# A nanobody against a Campylobacter tetratricopeptide repeat protein

A tyrosine stands out from one of our target's helices, offering a binder both a broad ring to lean on and a hydroxyl to hydrogen-bond with. Around it lie valines, leucines and a rim of charged side chains. The target is a tetratricopeptide repeat protein from Campylobacter, possibly just one domain of it, and the binder is a 117-residue nanobody.

The target: QKACDGGNALGCYNLGVLYAKGQGVRQDYQKAAQLYQKACDGGNALGCYNLGVLYAKGQGVRQDYQKAAQLYQKACDGGNAVGCYNLGVLYKNSQSFSTAKQYYGKACDLGLQLGCDGYRKLNERGVN

The starting nanobody: QVQLVESGGGLVQPGGSLRLSCAASRSIIDFDLVGWYRQAPGKERESVASHITFGLTDYADSVKGRFTISRDNAKNTVYLQMNSLKPEDTAVYYCTTVSAATNRESWGQGTQVTVSS

We number straight along each chain, without an antibody numbering scheme, which makes that tyrosine the target's Tyr85. Every structure here is a computed prediction, and every effect is judged from the modelled interface rather than measured. Each variant is made from the best design so far and compared with it, and every edit is in the nanobody.

## Leucine 33 to isoleucine, phenylalanine 54 to aspartate

We begin with leucine 33 to isoleucine in CDR1 and phenylalanine 54 to aspartate in CDR2, and predicted affinity rises sharply. Leu33 lies against the target's Tyr85 and Leu114; isoleucine, which branches closer to the backbone, keeps both and adds Val82. Phe54 rests on the target's Ala56, Lys57 and Tyr72, whereas aspartate stays on Ala56 and hydrogen-bonds to Tyr72.

Better hydrophobic fit and a new polar partner are both plausible causes, and we cannot divide the credit. Both edits go forward in the best design so far.

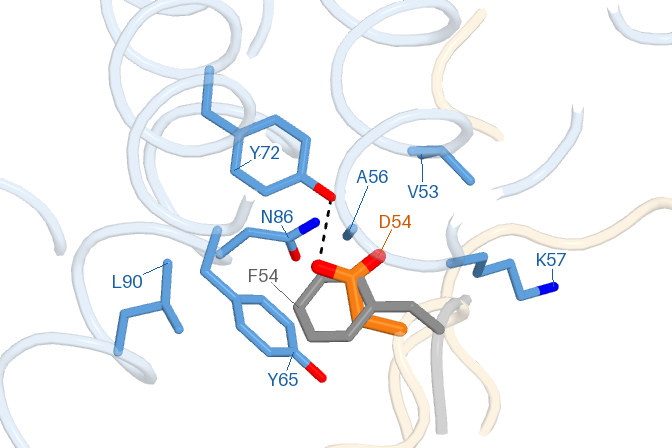
Phenylalanine 54 to aspartate, with the old side chain in gray, the new one in orange, and target residues including Ala56, Lys57 and Tyr72 in blue. In every panel, a dashed line is a polar contact in that particular model; the description keeps to bonds found in a majority of the models.

## Isoleucine 52 to tyrosine, alanine 100 to proline

Isoleucine 52 to tyrosine in CDR2, with alanine 100 to proline in CDR3, is predicted to be very damaging. Tyr52 gives up isoleucine's contact with the target's Asn86, but reaches Val89 and hydrogen-bonds to Tyr85. Proline keeps alanine's contacts with the target's Tyr49, Val82 and Asn80.

Locally, little looks amiss. In CDR1, however, Asp30 and Asp32 lose their partners on the target, Lys21 and Tyr49. The bulky ring or the rigid proline may be shifting the binder, and we keep neither.

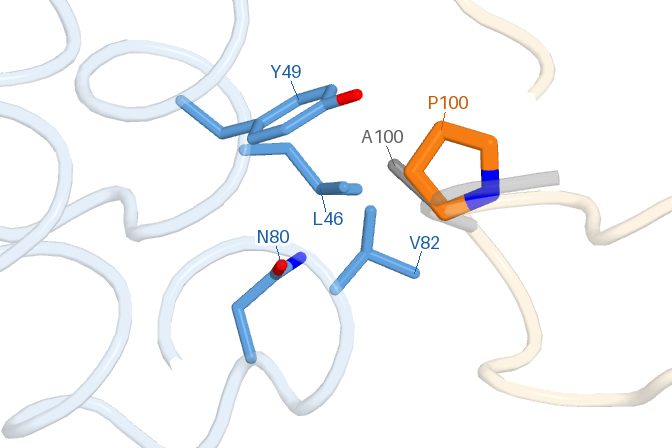
Alanine 100 to proline, beside the target's Tyr49, Asn80 and Val82.

## Isoleucine 33 to tryptophan, threonine 53 to glutamate

With isoleucine 33 to tryptophan and, in CDR2, threonine 53 to glutamate, the nanobody is predicted to bind far more weakly. Glutamate keeps threonine's contact with the target's Val53 and adds a salt bridge to Lys57. Tryptophan stays on the target's Tyr85 and Leu114 but loses Val82. Whatever the salt bridge is worth, it does not rescue the pair, and we drop both.

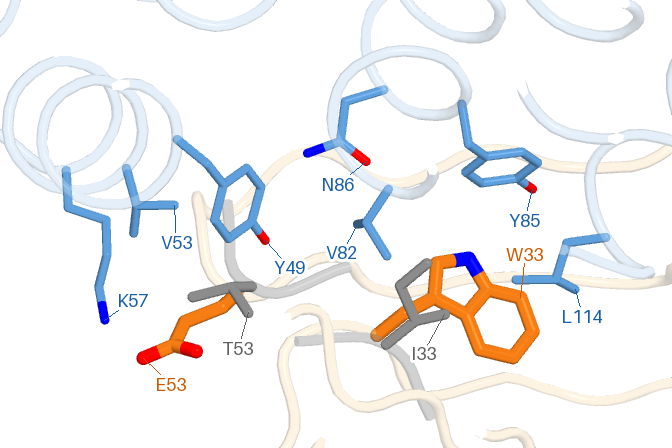
Isoleucine 33 to tryptophan and threonine 53 to glutamate, with the target's Val53, Lys57, Val82, Tyr85 and Leu114.

## Glutamate 105 to tryptophan

In CDR3, glutamate 105 to tryptophan is expected to reduce affinity. Glutamate lies along the target's Leu112 and Gln113 and hydrogen-bonds to the backbone of Gln113 and Leu114. Tryptophan touches all three residues but makes neither bond. Exposed backbone at the start of a helix often welcomes a carboxylate, and extra greasy surface seems a poor substitute. Glutamate stays.

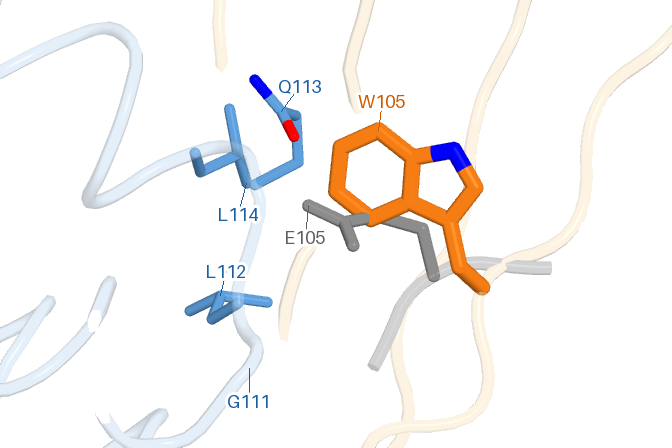
Glutamate 105 to tryptophan, next to the target's Leu112, Gln113 and Leu114.

## Alanine 100 to valine, arginine 104 to valine

Two CDR3 edits, alanine 100 to valine and arginine 104 to valine, send predicted affinity steeply down. Val100 adds a contact with the target's Leu46, but the backbone hydrogen bond to Asn80 disappears. Arg104 only grazes the target's Gly111 and Leu112, and its replacement finds no lasting partner. Between them, the binder's Asn103 lets go of the target's Ala81. Either edit could be unseating the loop, and both are discarded.

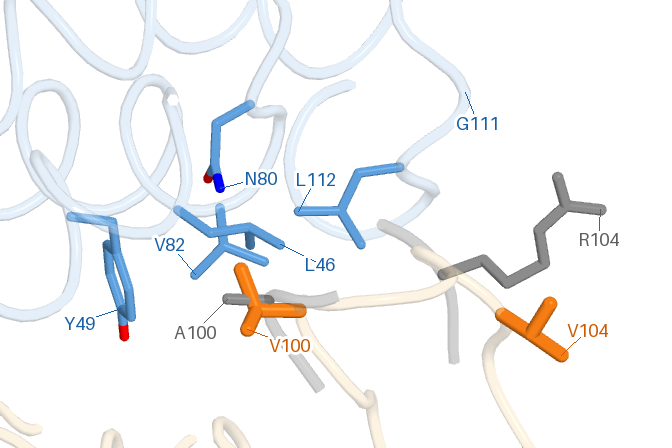
Alanine 100 to valine and arginine 104 to valine, with the target's Leu46, Asn80, Val82, Gly111 and Leu112.

## Isoleucine 33 to tryptophan

On its own, isoleucine 33 to tryptophan is expected to hurt badly. Again the contact with the target's Val82 goes, and in the framework Glu46 loses its salt bridge to the target's Lys121. The large ring probably cannot settle where isoleucine fits. This edit is enough to account for the earlier loss alongside Glu53, and we leave it behind.

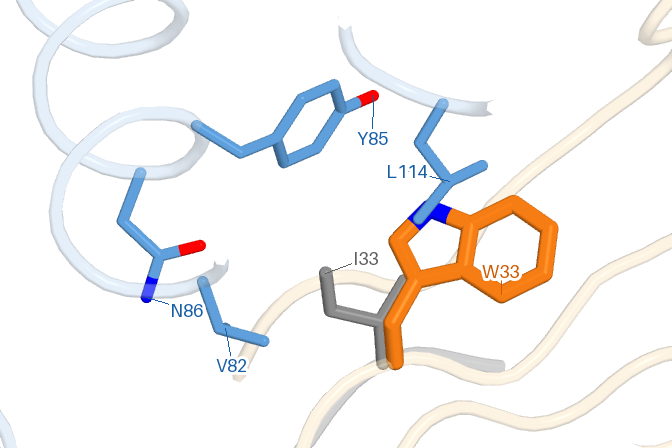
Isoleucine 33 to tryptophan, among the target's Val82, Tyr85 and Leu114.

## Threonine 53 to valine

Threonine 53 to valine is predicted to be tolerated, with no clear gain. The two side chains have nearly the same shape, and each rests on the target's Val53. Threonine's hydroxyl apparently contributes little to that contact. We stay with threonine.

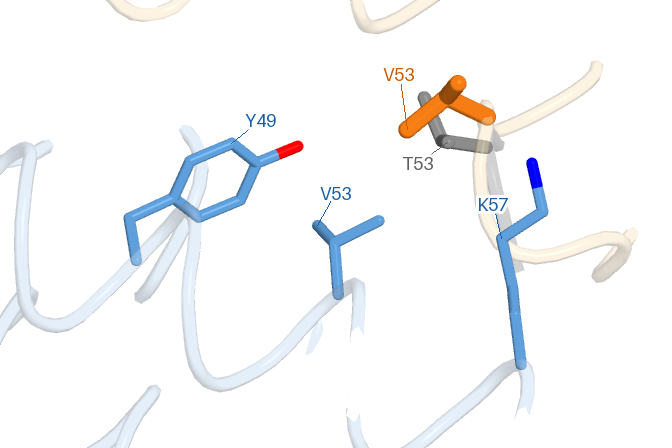
Threonine 53 to valine, facing the target's Tyr49, Val53 and Lys57.

## Aspartate 30 to asparagine, threonine 57 to serine

Predicted affinity holds steady when we combine aspartate 30 to asparagine in CDR1 with threonine 57 to serine in CDR2. The salt bridge from position 30 to the target's Lys21 becomes a hydrogen bond, while serine, like threonine, only brushes the target's Asn93. A neutral partner may be enough for that lysine. Neither edit is adopted.

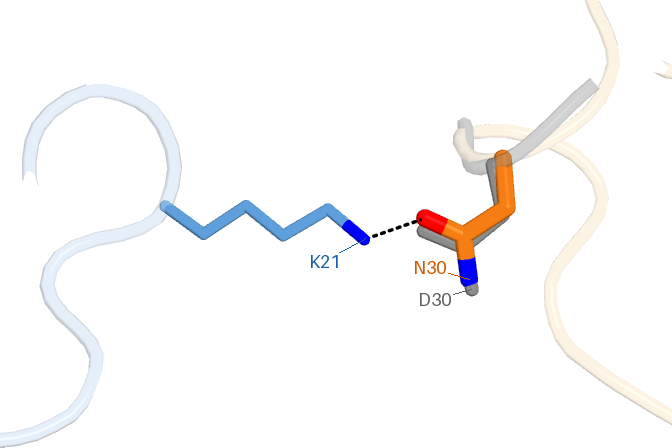
Aspartate 30 to asparagine, opposite the target's Lys21.

## Alanine 101 to lysine

Alanine 101 to lysine, in CDR3, leaves expected affinity about where it is. Alanine scarcely reaches the target's Leu46, whereas lysine's long chain lies against both Leu46 and Tyr13. Elsewhere, the binder's Asp58 loses a hydrogen bond to the target's Tyr104. More contact brings no net benefit here, so alanine remains.

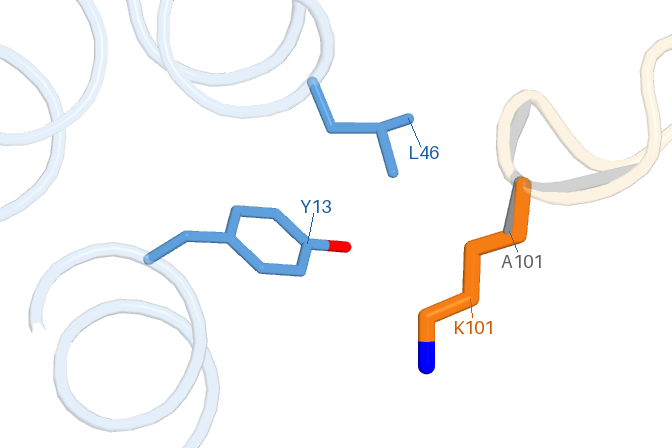
Alanine 101 to lysine, with the target's Tyr13 and Leu46.

## Alanine 100 to leucine

Alanine 100 to leucine is predicted to bind more weakly. Like valine, leucine keeps the target's Tyr49 and Val82 and gains Leu46, yet forfeits the backbone hydrogen bond to Asn80. The binder's Asp32 also loses its bond to the target's Tyr49. A branched side chain probably holds the loop away from the surface, and we keep alanine.

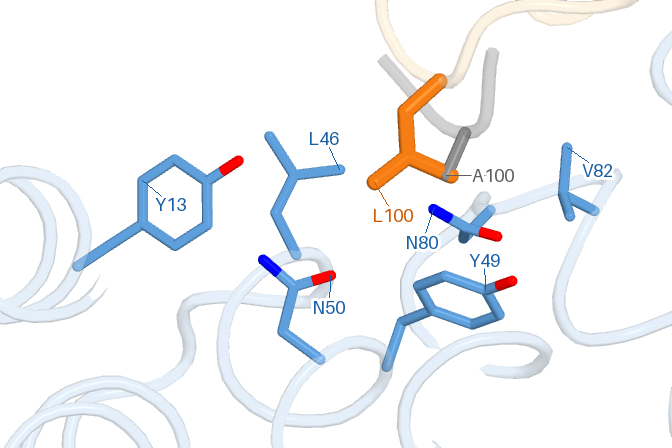
Alanine 100 to leucine, surrounded by the target's Leu46, Tyr49, Asn80 and Val82.

## Isoleucine 33 to phenylalanine

For isoleucine 33 to phenylalanine, predicted affinity falls a long way. The ring touches the target's Tyr85 and Leu114 but misses Val82, as tryptophan does, and the framework's Ser47 loses its contacts with the target's Asp117 and Lys121. Two aromatics now give the same answer, which suggests a space shaped for a compact aliphatic group. Isoleucine stays.

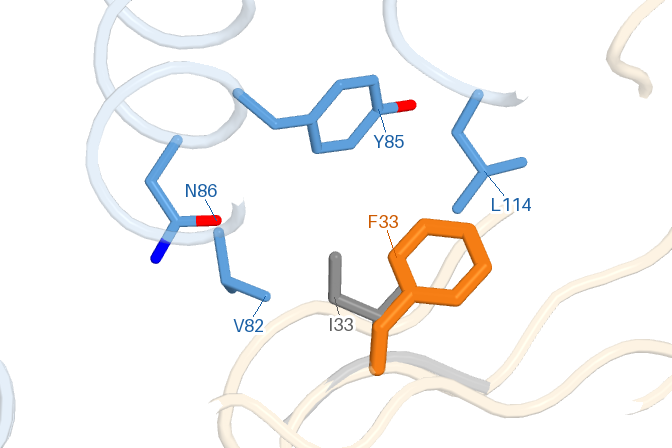
Isoleucine 33 to phenylalanine, near the target's Val82, Tyr85 and Leu114.

## Serine 50 to tyrosine

Serine 50 to tyrosine, in CDR2, is predicted to make little difference. Serine hydrogen-bonds to the target's Tyr85; tyrosine instead leans on Leu114, which the binder's Tyr37 lets go of. The binder's Arg45 gains a salt bridge to the target's Asp117, while Asp30 loses its own to Lys21. These exchanges appear to cancel, and we retain serine.

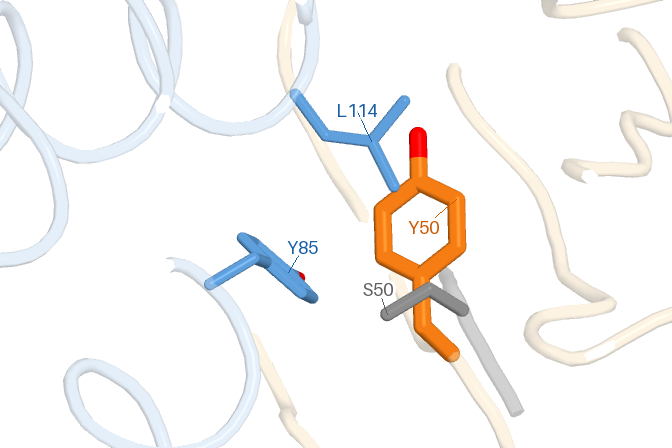
Serine 50 to tyrosine, with the target's Tyr85 and Leu114.

## Isoleucine 52 to leucine

Isoleucine 52 to leucine is expected to enhance affinity. Leucine preserves the contacts with the target's Tyr85 and Asn86 and extends to Val89, and the binder's Asp54 gains a hydrogen bond to Asn86. Moving the branch one carbon outward seems to seat CDR2 better. Reaching Val89 is unlikely to be the whole reason, since earlier variants reach it without benefit. This becomes the best design so far.

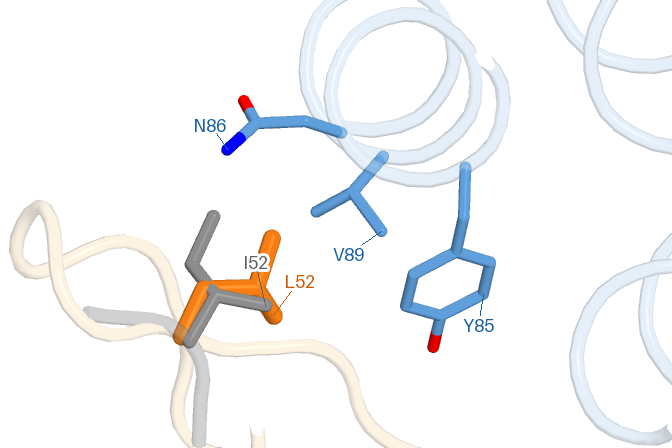
Isoleucine 52 to leucine, against the target's Tyr85, Asn86 and Val89.

## Aspartate 30 to serine

Predicted affinity falls with aspartate 30 to serine. The salt bridge to the target's Lys21 goes, and nothing replaces it. Asparagine still reaches that lysine, so serine may simply be too short. The bond from the binder's Asp54 to the target's Asn86 also disappears and could share the blame. We keep aspartate.

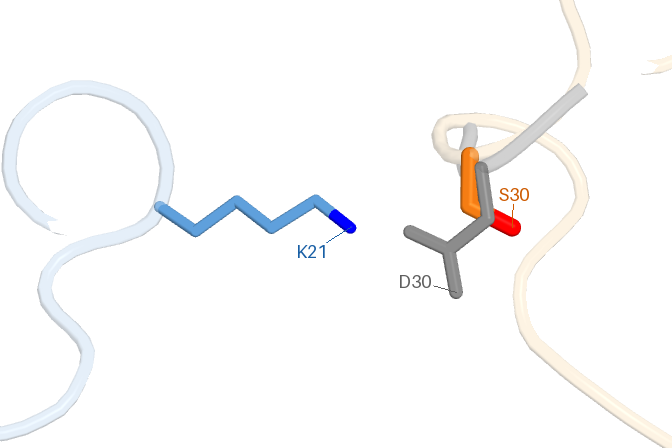
Aspartate 30 to serine, across from the target's Lys21.

## Aspartate 54 to arginine, asparagine 103 to phenylalanine

Aspartate 54 to arginine, together with asparagine 103 to phenylalanine in CDR3, is expected to reduce affinity severely. Arginine abandons the target's Ala56, Tyr72 and Asn86, perhaps because it is long and carries the same charge as the target's nearby Lys57. Phenylalanine trades asparagine's contact with the target's Ala81 for Asn80 and Val82, and the binder's Asp32 comes off the target's Tyr49. We cannot assign the loss to one edit, and neither is kept.

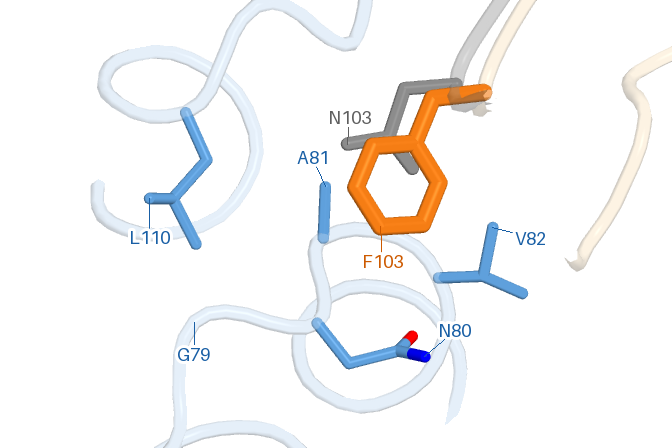
Asparagine 103 to phenylalanine, beside the target's Asn80, Ala81 and Val82.

## Leucine 56 to glutamate

Leucine 56 to glutamate, in CDR2, is expected to hurt. Leucine covers the target's Val89 and Leu90. Glutamate keeps Leu90 and hydrogen-bonds to Asn93, but leaves Val89, and the binder's Asp54 again loses its bond to the target's Asn86. One new hydrogen bond probably cannot pay for putting a charge on a hydrophobic patch. Leucine remains.

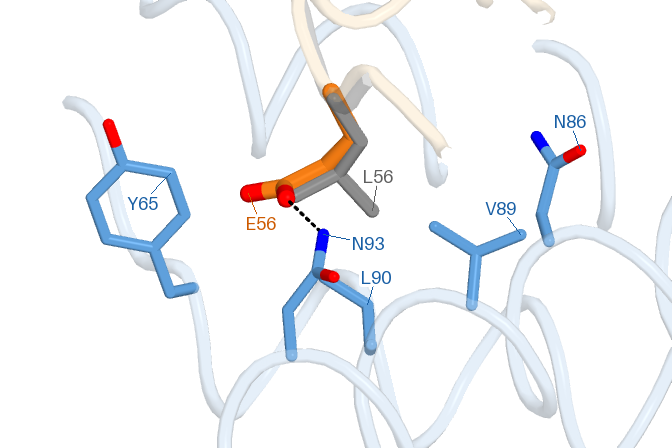
Leucine 56 to glutamate, with the target's Val89, Leu90 and Asn93.

## Aspartate 54 to asparagine

Aspartate 54 to asparagine is predicted to bind about as tightly as the best design so far. Asparagine loses the contact with the target's Ala56 but keeps both hydrogen bonds, to Tyr72 and Asn86. That suggests size and hydrogen bonding matter more here than negative charge. With nothing gained, we keep aspartate.

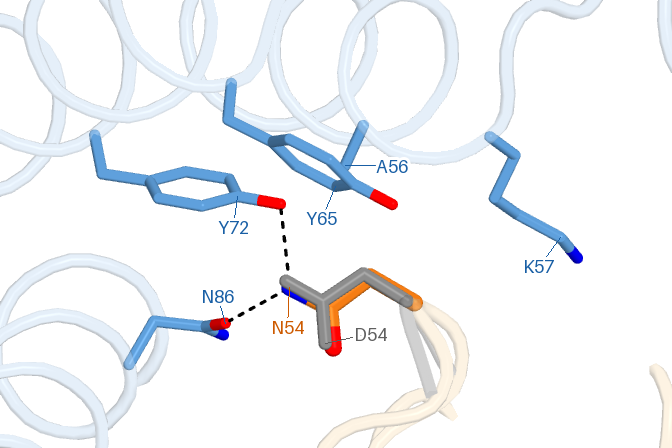
Aspartate 54 to asparagine, among the target's Ala56, Tyr72 and Asn86.

## Threonine 53 to glutamate, valine 98 to phenylalanine

Threonine 53 to glutamate, paired with valine 98 to phenylalanine in CDR3, is predicted to be tolerated without improving matters. This time glutamate leaves the target's Val53 and makes a backbone hydrogen bond to Lys57, with no salt bridge. Phenylalanine keeps valine's contact with the target's Leu112 and adds Val82. Both edits may be harmless, or one may offset the other. Neither goes forward.

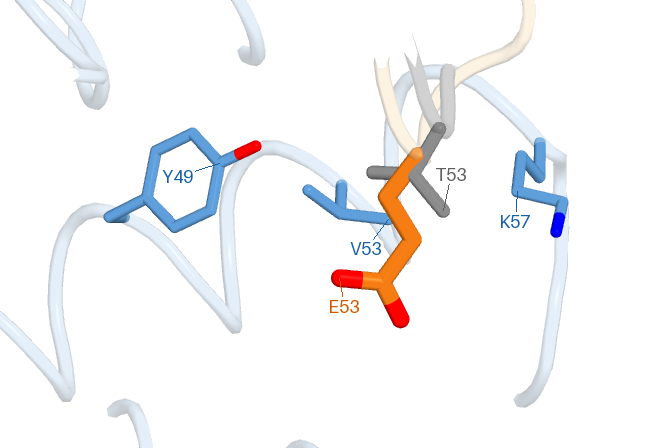
Threonine 53 to glutamate, near the target's Tyr49, Val53 and Lys57.

## The resulting design

The best design overall carries leucine 33 to isoleucine, isoleucine 52 to leucine and phenylalanine 54 to aspartate. It is predicted to bind much more tightly than the starting nanobody, and its interface is modelled with confidence, though real binding remains untested.

Its sequence: QVQLVESGGGLVQPGGSLRLSCAASRSIIDFDIVGWYRQAPGKERESVASHLTDGLTDYADSVKGRFTISRDNAKNTVYLQMNSLKPEDTAVYYCTTVSAATNRESWGQGTQVTVSS

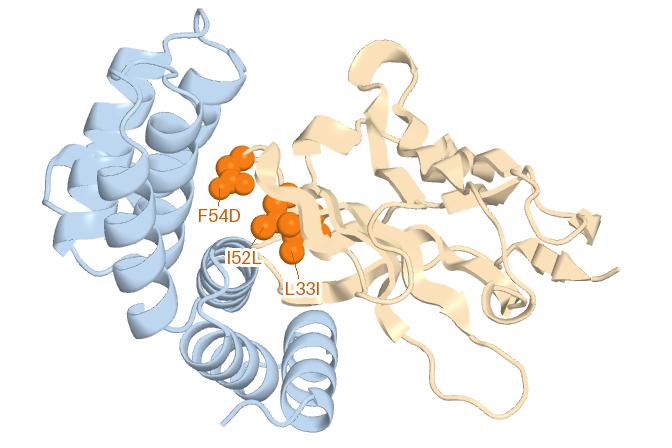
The whole final complex, with the target in pale blue, the nanobody in pale orange and the side chains that differ from the start as orange spheres.

## What this target wants

The predictions favor closely fitting aliphatic side chains around the target's Tyr85. Binder position 33 does best with isoleucine, which spans the target's Val82, Tyr85 and Leu114. Position 52 prefers leucine along the target's Tyr85, Asn86 and Val89, and a leucine at 56 covers the target's Val89 and Leu90. Alanine at 100 lets CDR3 hydrogen-bond to the target's Asn80.

Around that core, the models favor polar groups of the right reach: aspartate or asparagine at 54 for the target's Tyr72 and Asn86, aspartate or perhaps asparagine at 30 for its Lys21, and glutamate at 105 for the backbone near its Leu114. Positions 50, 53 and 101 look more forgiving.

The predictions argue against aromatics at 33, leucine at 100, serine at 30, glutamate at 56 and tryptophan at 105. Tyrosine at 52, arginine at 54, proline or valine at 100, phenylalanine at 103 and valine at 104 are suspect, but appear only in pairs. Above all, avoid adding bulk at the expense of a snug contact or an existing hydrogen bond.